Client: The target is the NAD binding domain of a Flavobacteriaceae 3-hydroxyacyl-CoA dehydrogenase: MKIKKVTVFGTGNFGARVAFHTAFNRIDVTVYDRDYSLLEEARTKFREFADIYVKDFGATQEEVETALANIAYSMDITEAAGNADLIIEALPEDLSVKKNFYTELQKTAPKDAIFASTSAGLDPVELSEASGRVDKFVNFHFPVDMDPAGTSEIICLPTIDSTIVDTITQFAEELEMQVIVRKMEQQD

The starting minibinder is: GKRDTVEIHVRDVAGQRVEETFTATAPPEDVPRVMAELKAEARARIDELTGGPEQRRKLWAARR

Predicted complex (target, then binder):
């Protein structure tokens, strides 16, 4: 499976950065947030990121305009989740908030979509169970620094299908990120 | 006890085909330290191949 369509749920600073970097690497991105004012703030963040990429990271103006054009916006969970290969959850760091989201997401997400949470502090086992998709869930933490070649972290549970790990690793490498993979083991 | 596997790849750096893997196993309580050590090893190797962080950024820009 190749990831061609990514949806990012949550347009806070972290989610917006993930979305922009993904779009910059020529992957179609939809961003979701709950209301119009939040999506307008995201548009402003994306232009600011584009300016930083041109000024500091050697991007051309054409490259960043293409990235901006690759970002679609939605306030509708069903529309946003539809046709996604990868769904990146970047909602507030609260397990109950994330559980409620995954309950709604499961009603509409494609059966083959990979779920990834960007959580840095929540227990990966609890997140995987909350996702309702333990065989296609990863904890996927993106670097916080401005270095595009930073290191992303993937945490995989024993329940995951190994082809999903390969797919996500290839996705992170398409984003020109180094990838550190933690494969959790279960004791017999 | 349980032991997690931690793995990081260094590939295609400084215009050269490079494929090096840094790996370790550790019990869960040691994983944060082991991950930090592996990231430092991989970064040191990348810096050796590229000439450092600023040169790496320039090489990244040039490859696009």
């Amino acid at each position: 499976m190749k990831i061609k369509k990514v949806t990012v749920f949550g347009t806070g600073n972290f989610g917006a950065r993930v979305a922009f970097h993904t779009a910059f690497n020529r992957i179609d991105v939809t961003v979701y947030d709950r209301d119009y004012s939040l999506l307008e703030e995201a548009r402003t963040k994306f232009r600011e990121f584009a300016d930083i990429y041109v000024k500091d990271f050697g991007a051309t103006q054409e490259e960043v305009e293409t990235a901006l054009a690759n970002i679609a916006y939605s306030m509708d969970i069903t529309e946003a989740a539809g046709n996604a290969d990868l769904i990146i959850e970047a909602l507030p760091e609260d397990l109950s908030v994330k559980k409620n989201f995954y309950t709604e997401l499961q009603k509409t997400a494609p059966k083959d979509a990979i779920f990834a949470s960007t959580s840095a502090g929540l227990d990966p086992v609890e997140l995987s169970e909350a996702s309702g998709r333990v065989d296609k869930f990863v904890n996927f933490h993106f670097p916080v620094d401005m270095d595009p070649a930073g290191t992303s972290e993937i945490i995989c549970l024993p329940t995951i299908d190994s082809t999903i790990v390969d797919t996500i690793t290839q996705f992170a490498e398409e984003l020109e990120m180094q990838v550190i993979v933690r494969k959790m083991e279960q004791q017999d | 006890g349980k032991r997690d596997t931690v793995e990081i790849h260094v590939r295609d750096v400084a215009g050269q085909r490079v494929e090096e893997t840094f790996t370790a196993t550790a019990p869960p309580e040691d994983v944060p330290r082991v991950m930090a050590e592996l990231k430092a090893e991989a970064r040191a190797r990348i810096d050796e191949l590229t000439g450092g962080p600023e040169q790496r950024r320039k090489l990244w820009a040039a490859r696009r």

Where do they meet?

Consultant: The binder's first strand pairs with the target strand around Val181, its first helix lies over Ile180 and Glu153, and its second helix reaches target Phe24, Phe57 and Pro148. Numbers above 64 always mean the target; lower ones mean the binder unless I say otherwise. All structures and outcomes here are computed, with no experimental confirmation.

Client: What does the first round do, with leucine in place of Lys2 and isoleucine in place of Val6?

Consultant: Predicted affinity falls, so the starting design remains the reference, our best so far. Both strand positions keep their partners, Gln186 and Gln187 for one and Ile180 for the other, leaving the drop unexplained.

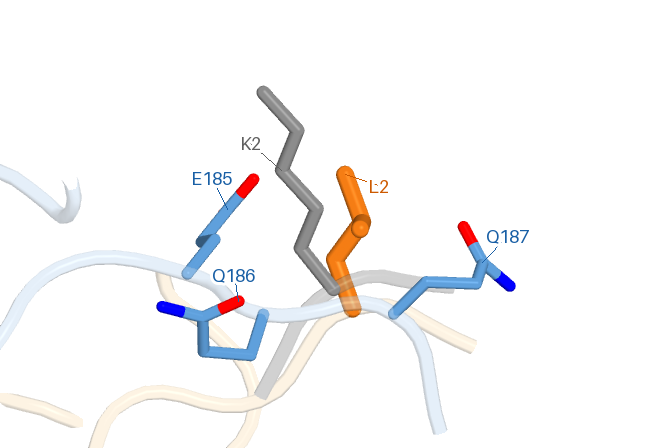
Leucine (orange) in place of Lys2 (gray), near target Glu185, Gln186 and Gln187 (blue). Dashes in these pictures mark polar contacts in a single prediction; the text counts only contacts that most of the models share.

Client: And phenylalanine in place of Val6?

Consultant: The modelled interface deteriorates. The ring meets Arg182 instead of Ile180, and Ile8 loses Val179. Despite new backbone hydrogen bonds nearby, extra bulk seems unwelcome here.

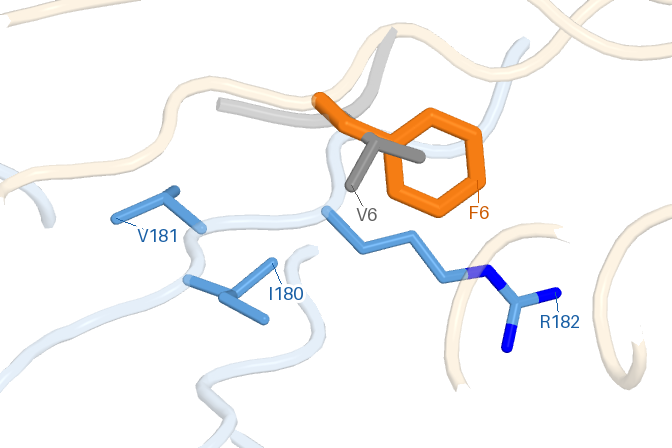
Phenylalanine in place of Val6, near Ile180 and Arg182.

Client: Isoleucine in place of Val10, with tyrosine in place of Arg56?

Consultant: Predicted affinity holds level, and the reference stays. Position 10 still grazes Gln178. On the second helix, tyrosine trades a salt bridge with Asp147 for contact with Pro148 and a hydrogen bond to Glu176's backbone.

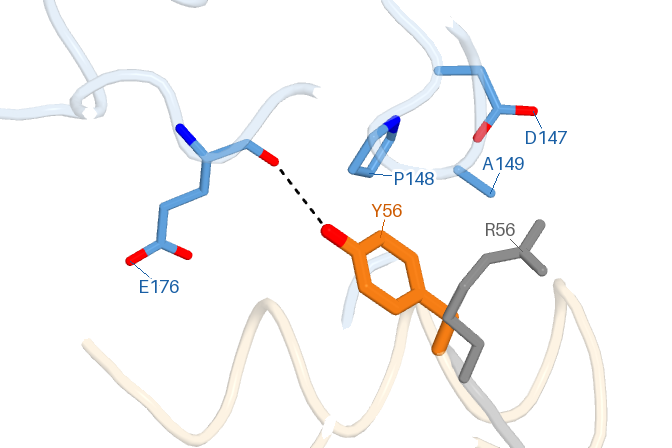
Tyrosine in place of Arg56, near Asp147, Pro148 and Glu176.

Client: Asparagine in place of Arg11, glutamine in place of Arg57 and glutamate in place of Arg64?

Consultant: This is expected to be a far weaker binder, and it cannot be placed reliably. Arg11 had paired with Glu173, Arg64 with target Glu63, and Arg57 with the backbone of target Asp56. Removing positive charge beside an acidic surface plausibly hurts, though no single mutation can be blamed.

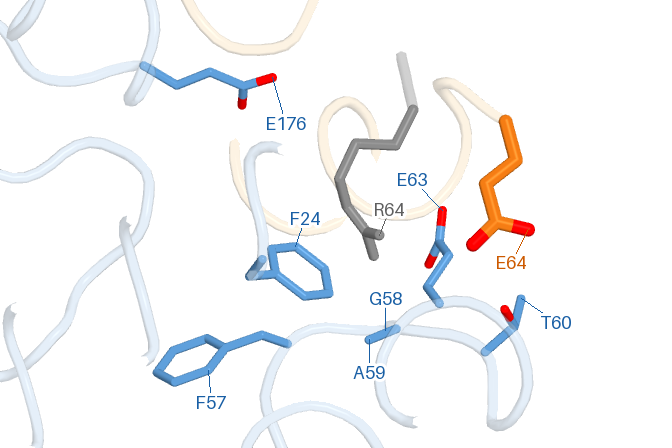
Glutamate in place of Arg64, near target Phe24 and Glu63.

Client: What about tyrosine in place of Trp60?

Consultant: Predicted affinity rises, making this the reference. Tryptophan touched target Phe24, Phe57, Pro148 and Glu176; tyrosine keeps the latter pair and adds Ala149. Arg63 loses its salt bridge, but Ile46 and Arg56 gain contacts on the Pro148 loop, perhaps because the smaller ring lets them settle there.

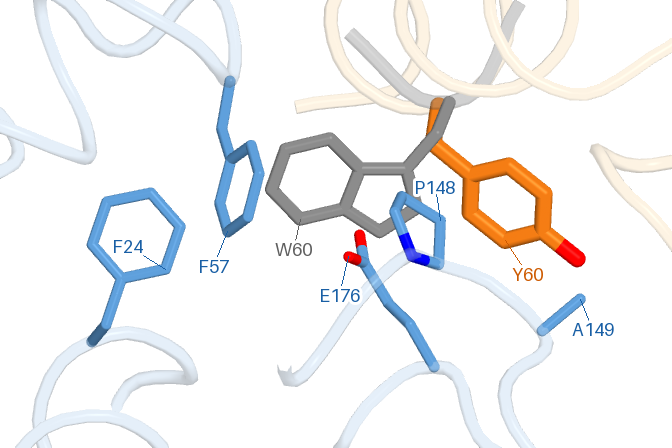
Tyrosine in place of Trp60, near Pro148, Ala149 and Glu176.

Client: Tyrosine in place of Lys2, leucine in place of Val10 and arginine in place of Lys39?

Consultant: The modelled interface improves, and all three carry forward. Tyr2 lies against Gln186 rather than Glu185 and Gln187, Leu10 reaches Gln178, and Arg39 preserves the Glu153 salt bridge. The binder shifts, extending its backbone pairing to Glu185 and Gln187, while Asp4 loses Arg182. The credit cannot be divided.

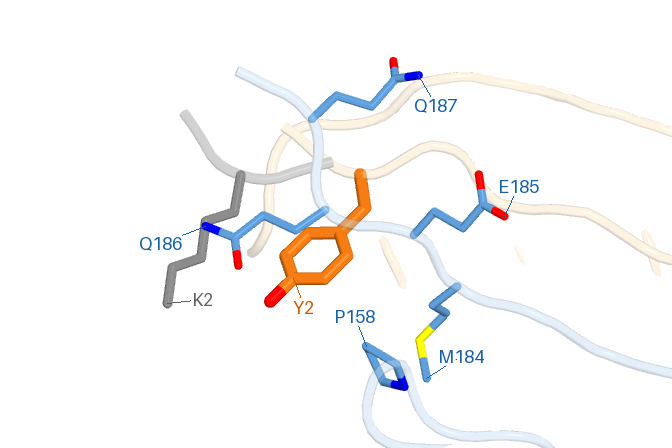
Tyrosine in place of Lys2 near Met184 and Gln186, with the old binder overlaid on the new pose.

Client: Leucine in place of Asp4, with valine back in place of Leu10?

Consultant: We expect a stronger binder, and it becomes the reference. Aspartate had been only skimming the target, whereas leucine rests on Met184, as Tyr2 now does too. That hydrophobic cluster may outweigh valine's looser contact with Gln178, though neither mutation is tested alone.

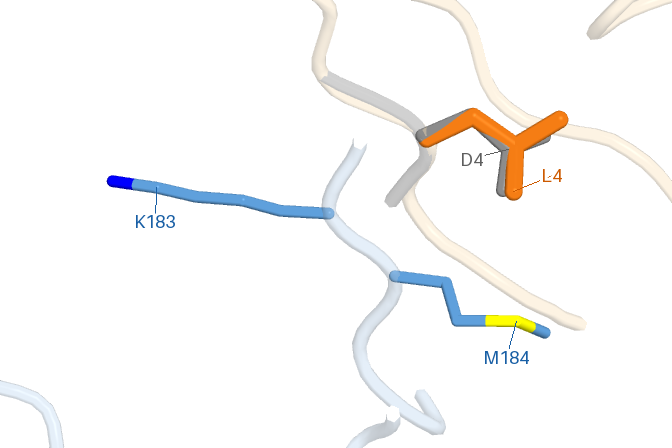
Leucine in place of Asp4, near Lys183 and Met184.

Client: Alanine in place of Arg17 and lysine in place of Arg57?

Consultant: Predicted affinity barely moves, so neither is kept. Positions 17 and 11 lose their salt bridges to Glu176, and lysine touches Asp147 without arginine's bridge. Those pairings appear dispensable.

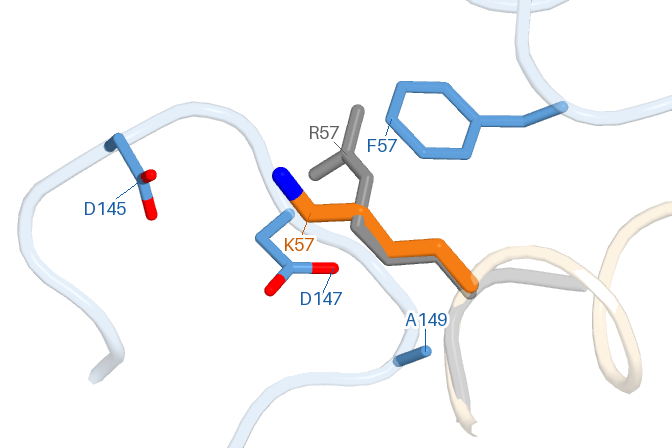
Lysine in place of Arg57, near target Phe57 and Asp147.

Client: How does tyrosine in place of Ile46 fare?

Consultant: The modelled interface deteriorates. Isoleucine, on the first helix, covered Gln178 and Ile180. Tyrosine leaves Ile180 and hydrogen-bonds to Gly150 and Thr151, while Arg43 loses Ile180 and its Glu153 salt bridge. The new bonds apparently fail to repay that disruption.

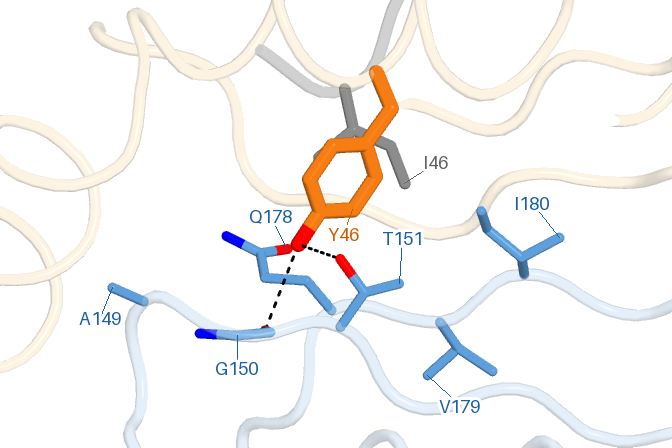
Tyrosine in place of Ile46, near Gly150, Thr151 and Ile180.

Client: Tyrosine in place of Met35, leucine in place of Arg57 and tryptophan in place of Tyr60?

Consultant: Predicted affinity is about the same, and the reference stands. Position 35 stays on Arg182. Leucine gives up the Asp147 salt bridge, while tryptophan adds target Phe24 and Tyr53, so gains and losses may cancel.

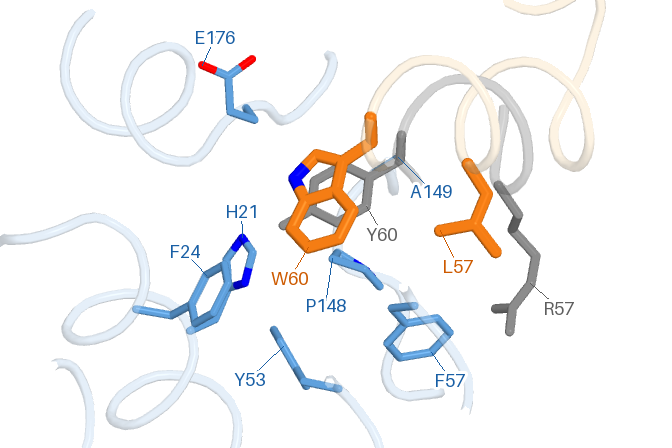
Tryptophan in place of Tyr60 and leucine in place of Arg57, near target Phe24, Tyr53 and Phe57.

Client: Methionine in place of Arg3, glutamine in place of Arg39 and phenylalanine in place of Tyr60?

Consultant: The modelled interface is comparable, so none carries forward. Position 3 still bonds to Glu185 through its backbone, and glutamine holds Glu153 by a hydrogen bond instead of a salt bridge. Phenylalanine keeps tyrosine's partners and adds target His21, suggesting the hydroxyl is optional.

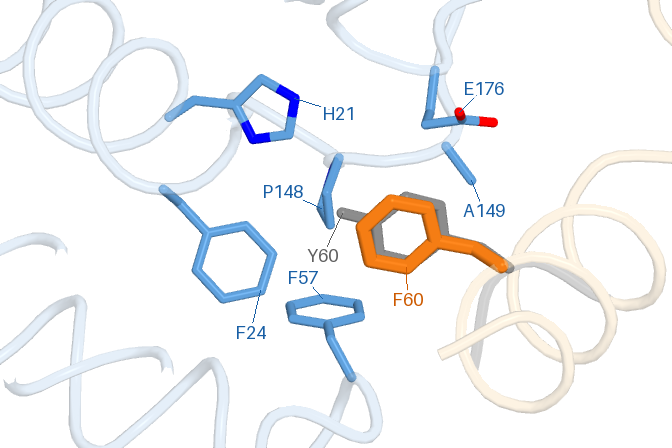
Phenylalanine in place of Tyr60, near target His21, Phe57 and Pro148.

Client: Asparagine in place of Arg57, by itself?

Consultant: This round leaves predicted affinity steady and the reference in place. Hydrogen bonds to Asp147 and Ala149's backbone seem to make up for the lost salt bridge.

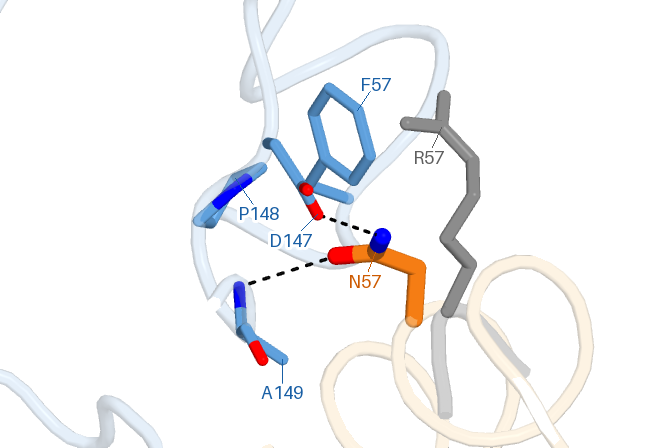
Asparagine in place of Arg57, near Asp147 and Ala149.

Client: Arginine in place of His9, glutamine in place of Glu37 and arginine in place of Ala44?

Consultant: Expected binding is similar, and none is adopted. Arg9 turns a hydrogen bond with Glu173 into a salt bridge and keeps the backbone pairing with Val179. The helix positions have no lasting target contact before or after.

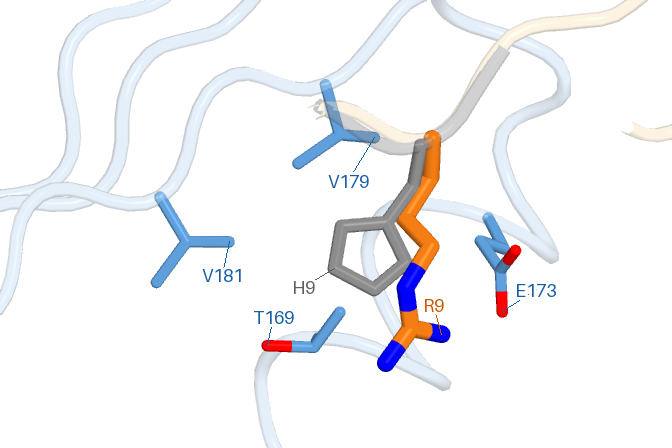
Arginine in place of His9, near Thr169, Glu173 and Val179.

Client: Glutamine in place of Arg17?

Consultant: Predicted affinity is essentially unchanged, as is the reference. This second-strand residue and Arg11 both lose Glu176, again suggesting that those salt bridges add little.

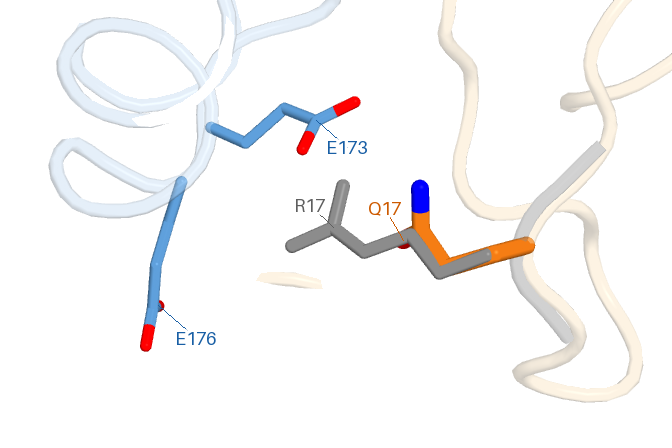
Glutamine in place of Arg17, near Glu173 and Glu176.

Client: Arginine in place of His9, tyrosine in place of Arg43 and arginine in place of Ala61?

Consultant: The modelled interface comes out even, so the reference stays. Arg9 pairs with Glu173, Tyr43 keeps Ile180 and hydrogen-bonds to Glu153, and Arg61 adds target Asp56. Tyr60 loses Ala149 and Glu176, possibly offsetting the gains.

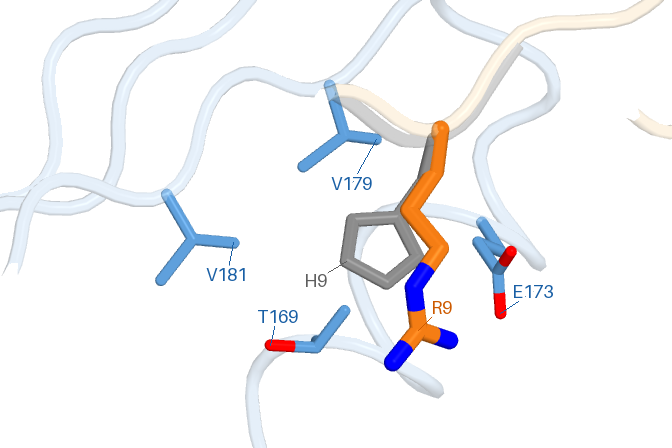
Arginine in place of His9, beside Glu173, Val179 and Val181.

Client: Arginine in place of Gln16?

Consultant: Predicted affinity stays flat, and it is not kept. Neither side chain engages the target steadily from this second-strand position.

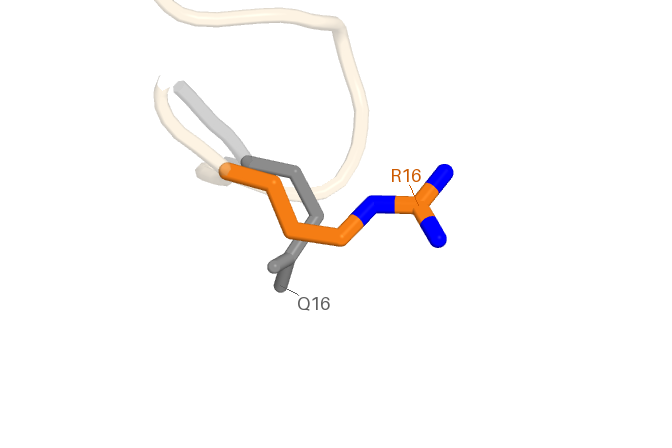
Arginine in place of Gln16, with no target residue near enough to draw.

Client: Asparagine in place of Tyr2, serine in place of Thr50 and isoleucine in place of Tyr60?

Consultant: That is expected to be a weaker binder. Position 2 loses Gln186, position 60 loses target Phe57 and Glu176, and position 50 still only brushes Gln178. Either missing ring could be responsible.

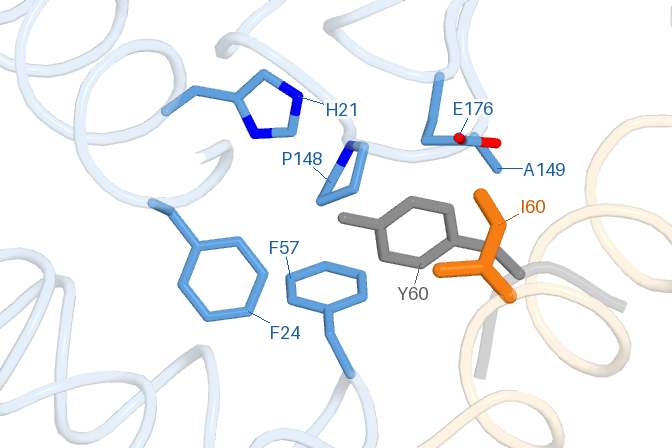
Isoleucine in place of Tyr60, near target Phe57, Pro148 and Glu176.

Client: Aspartate in place of Glu7?

Consultant: Predicted affinity holds, and the reference is retained. The shorter acid still reaches Lys183, and the backbone still pairs with Val181.

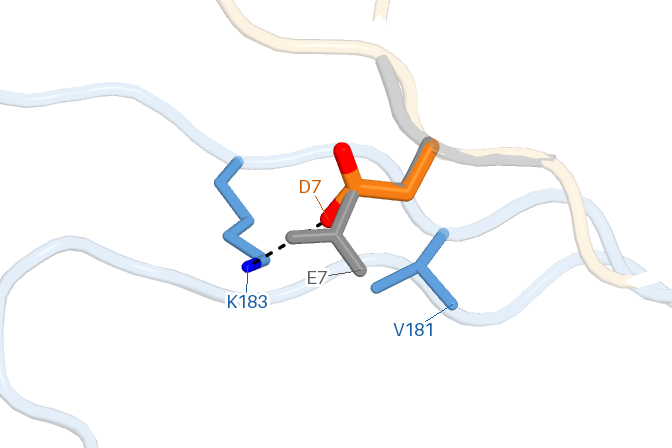
Aspartate in place of Glu7, near Val181 and Lys183.

Client: Which design is best overall?

Consultant: The one from round seven, carrying Tyr2, Leu4, Arg39 and Tyr60. Its interface is confidently modelled, and its predicted affinity is far above the starting design's: GYRLTVEIHVRDVAGQRVEETFTATAPPEDVPRVMAELRAEARARIDELTGGPEQRRKLYAARR

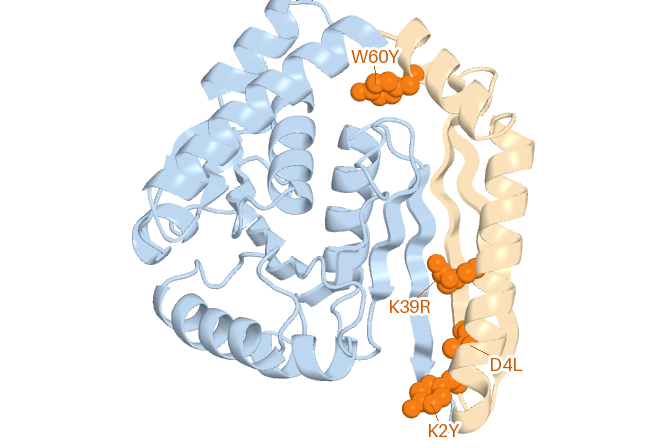
The final complex, target pale blue and binder pale orange, with changed side chains as orange spheres.

Client: So what does this target want?

Consultant: The predictions favor a strand paired along Val179 to Gln187, with tyrosine at 2 and leucine at 4 covering Met184, although both arrived alongside other mutations. They favor compact valine at 6, isoleucine at 46 against Ile180, and hydrogen-bond donors at 39 and 43 facing Glu153. Position 60 suits an aromatic ring beside target Phe57 and Pro148, with tyrosine ahead of tryptophan when compared alone. Positions 9, 16, 17 and 57 tolerate change.

They argue against large rings at 6 or 46, removing the rings at 2 and 60 together, and stripping the arginines at 11, 57 and 64 at once while putting an acid at 64. An added salt bridge or hydrogen bond does not reliably raise predicted affinity.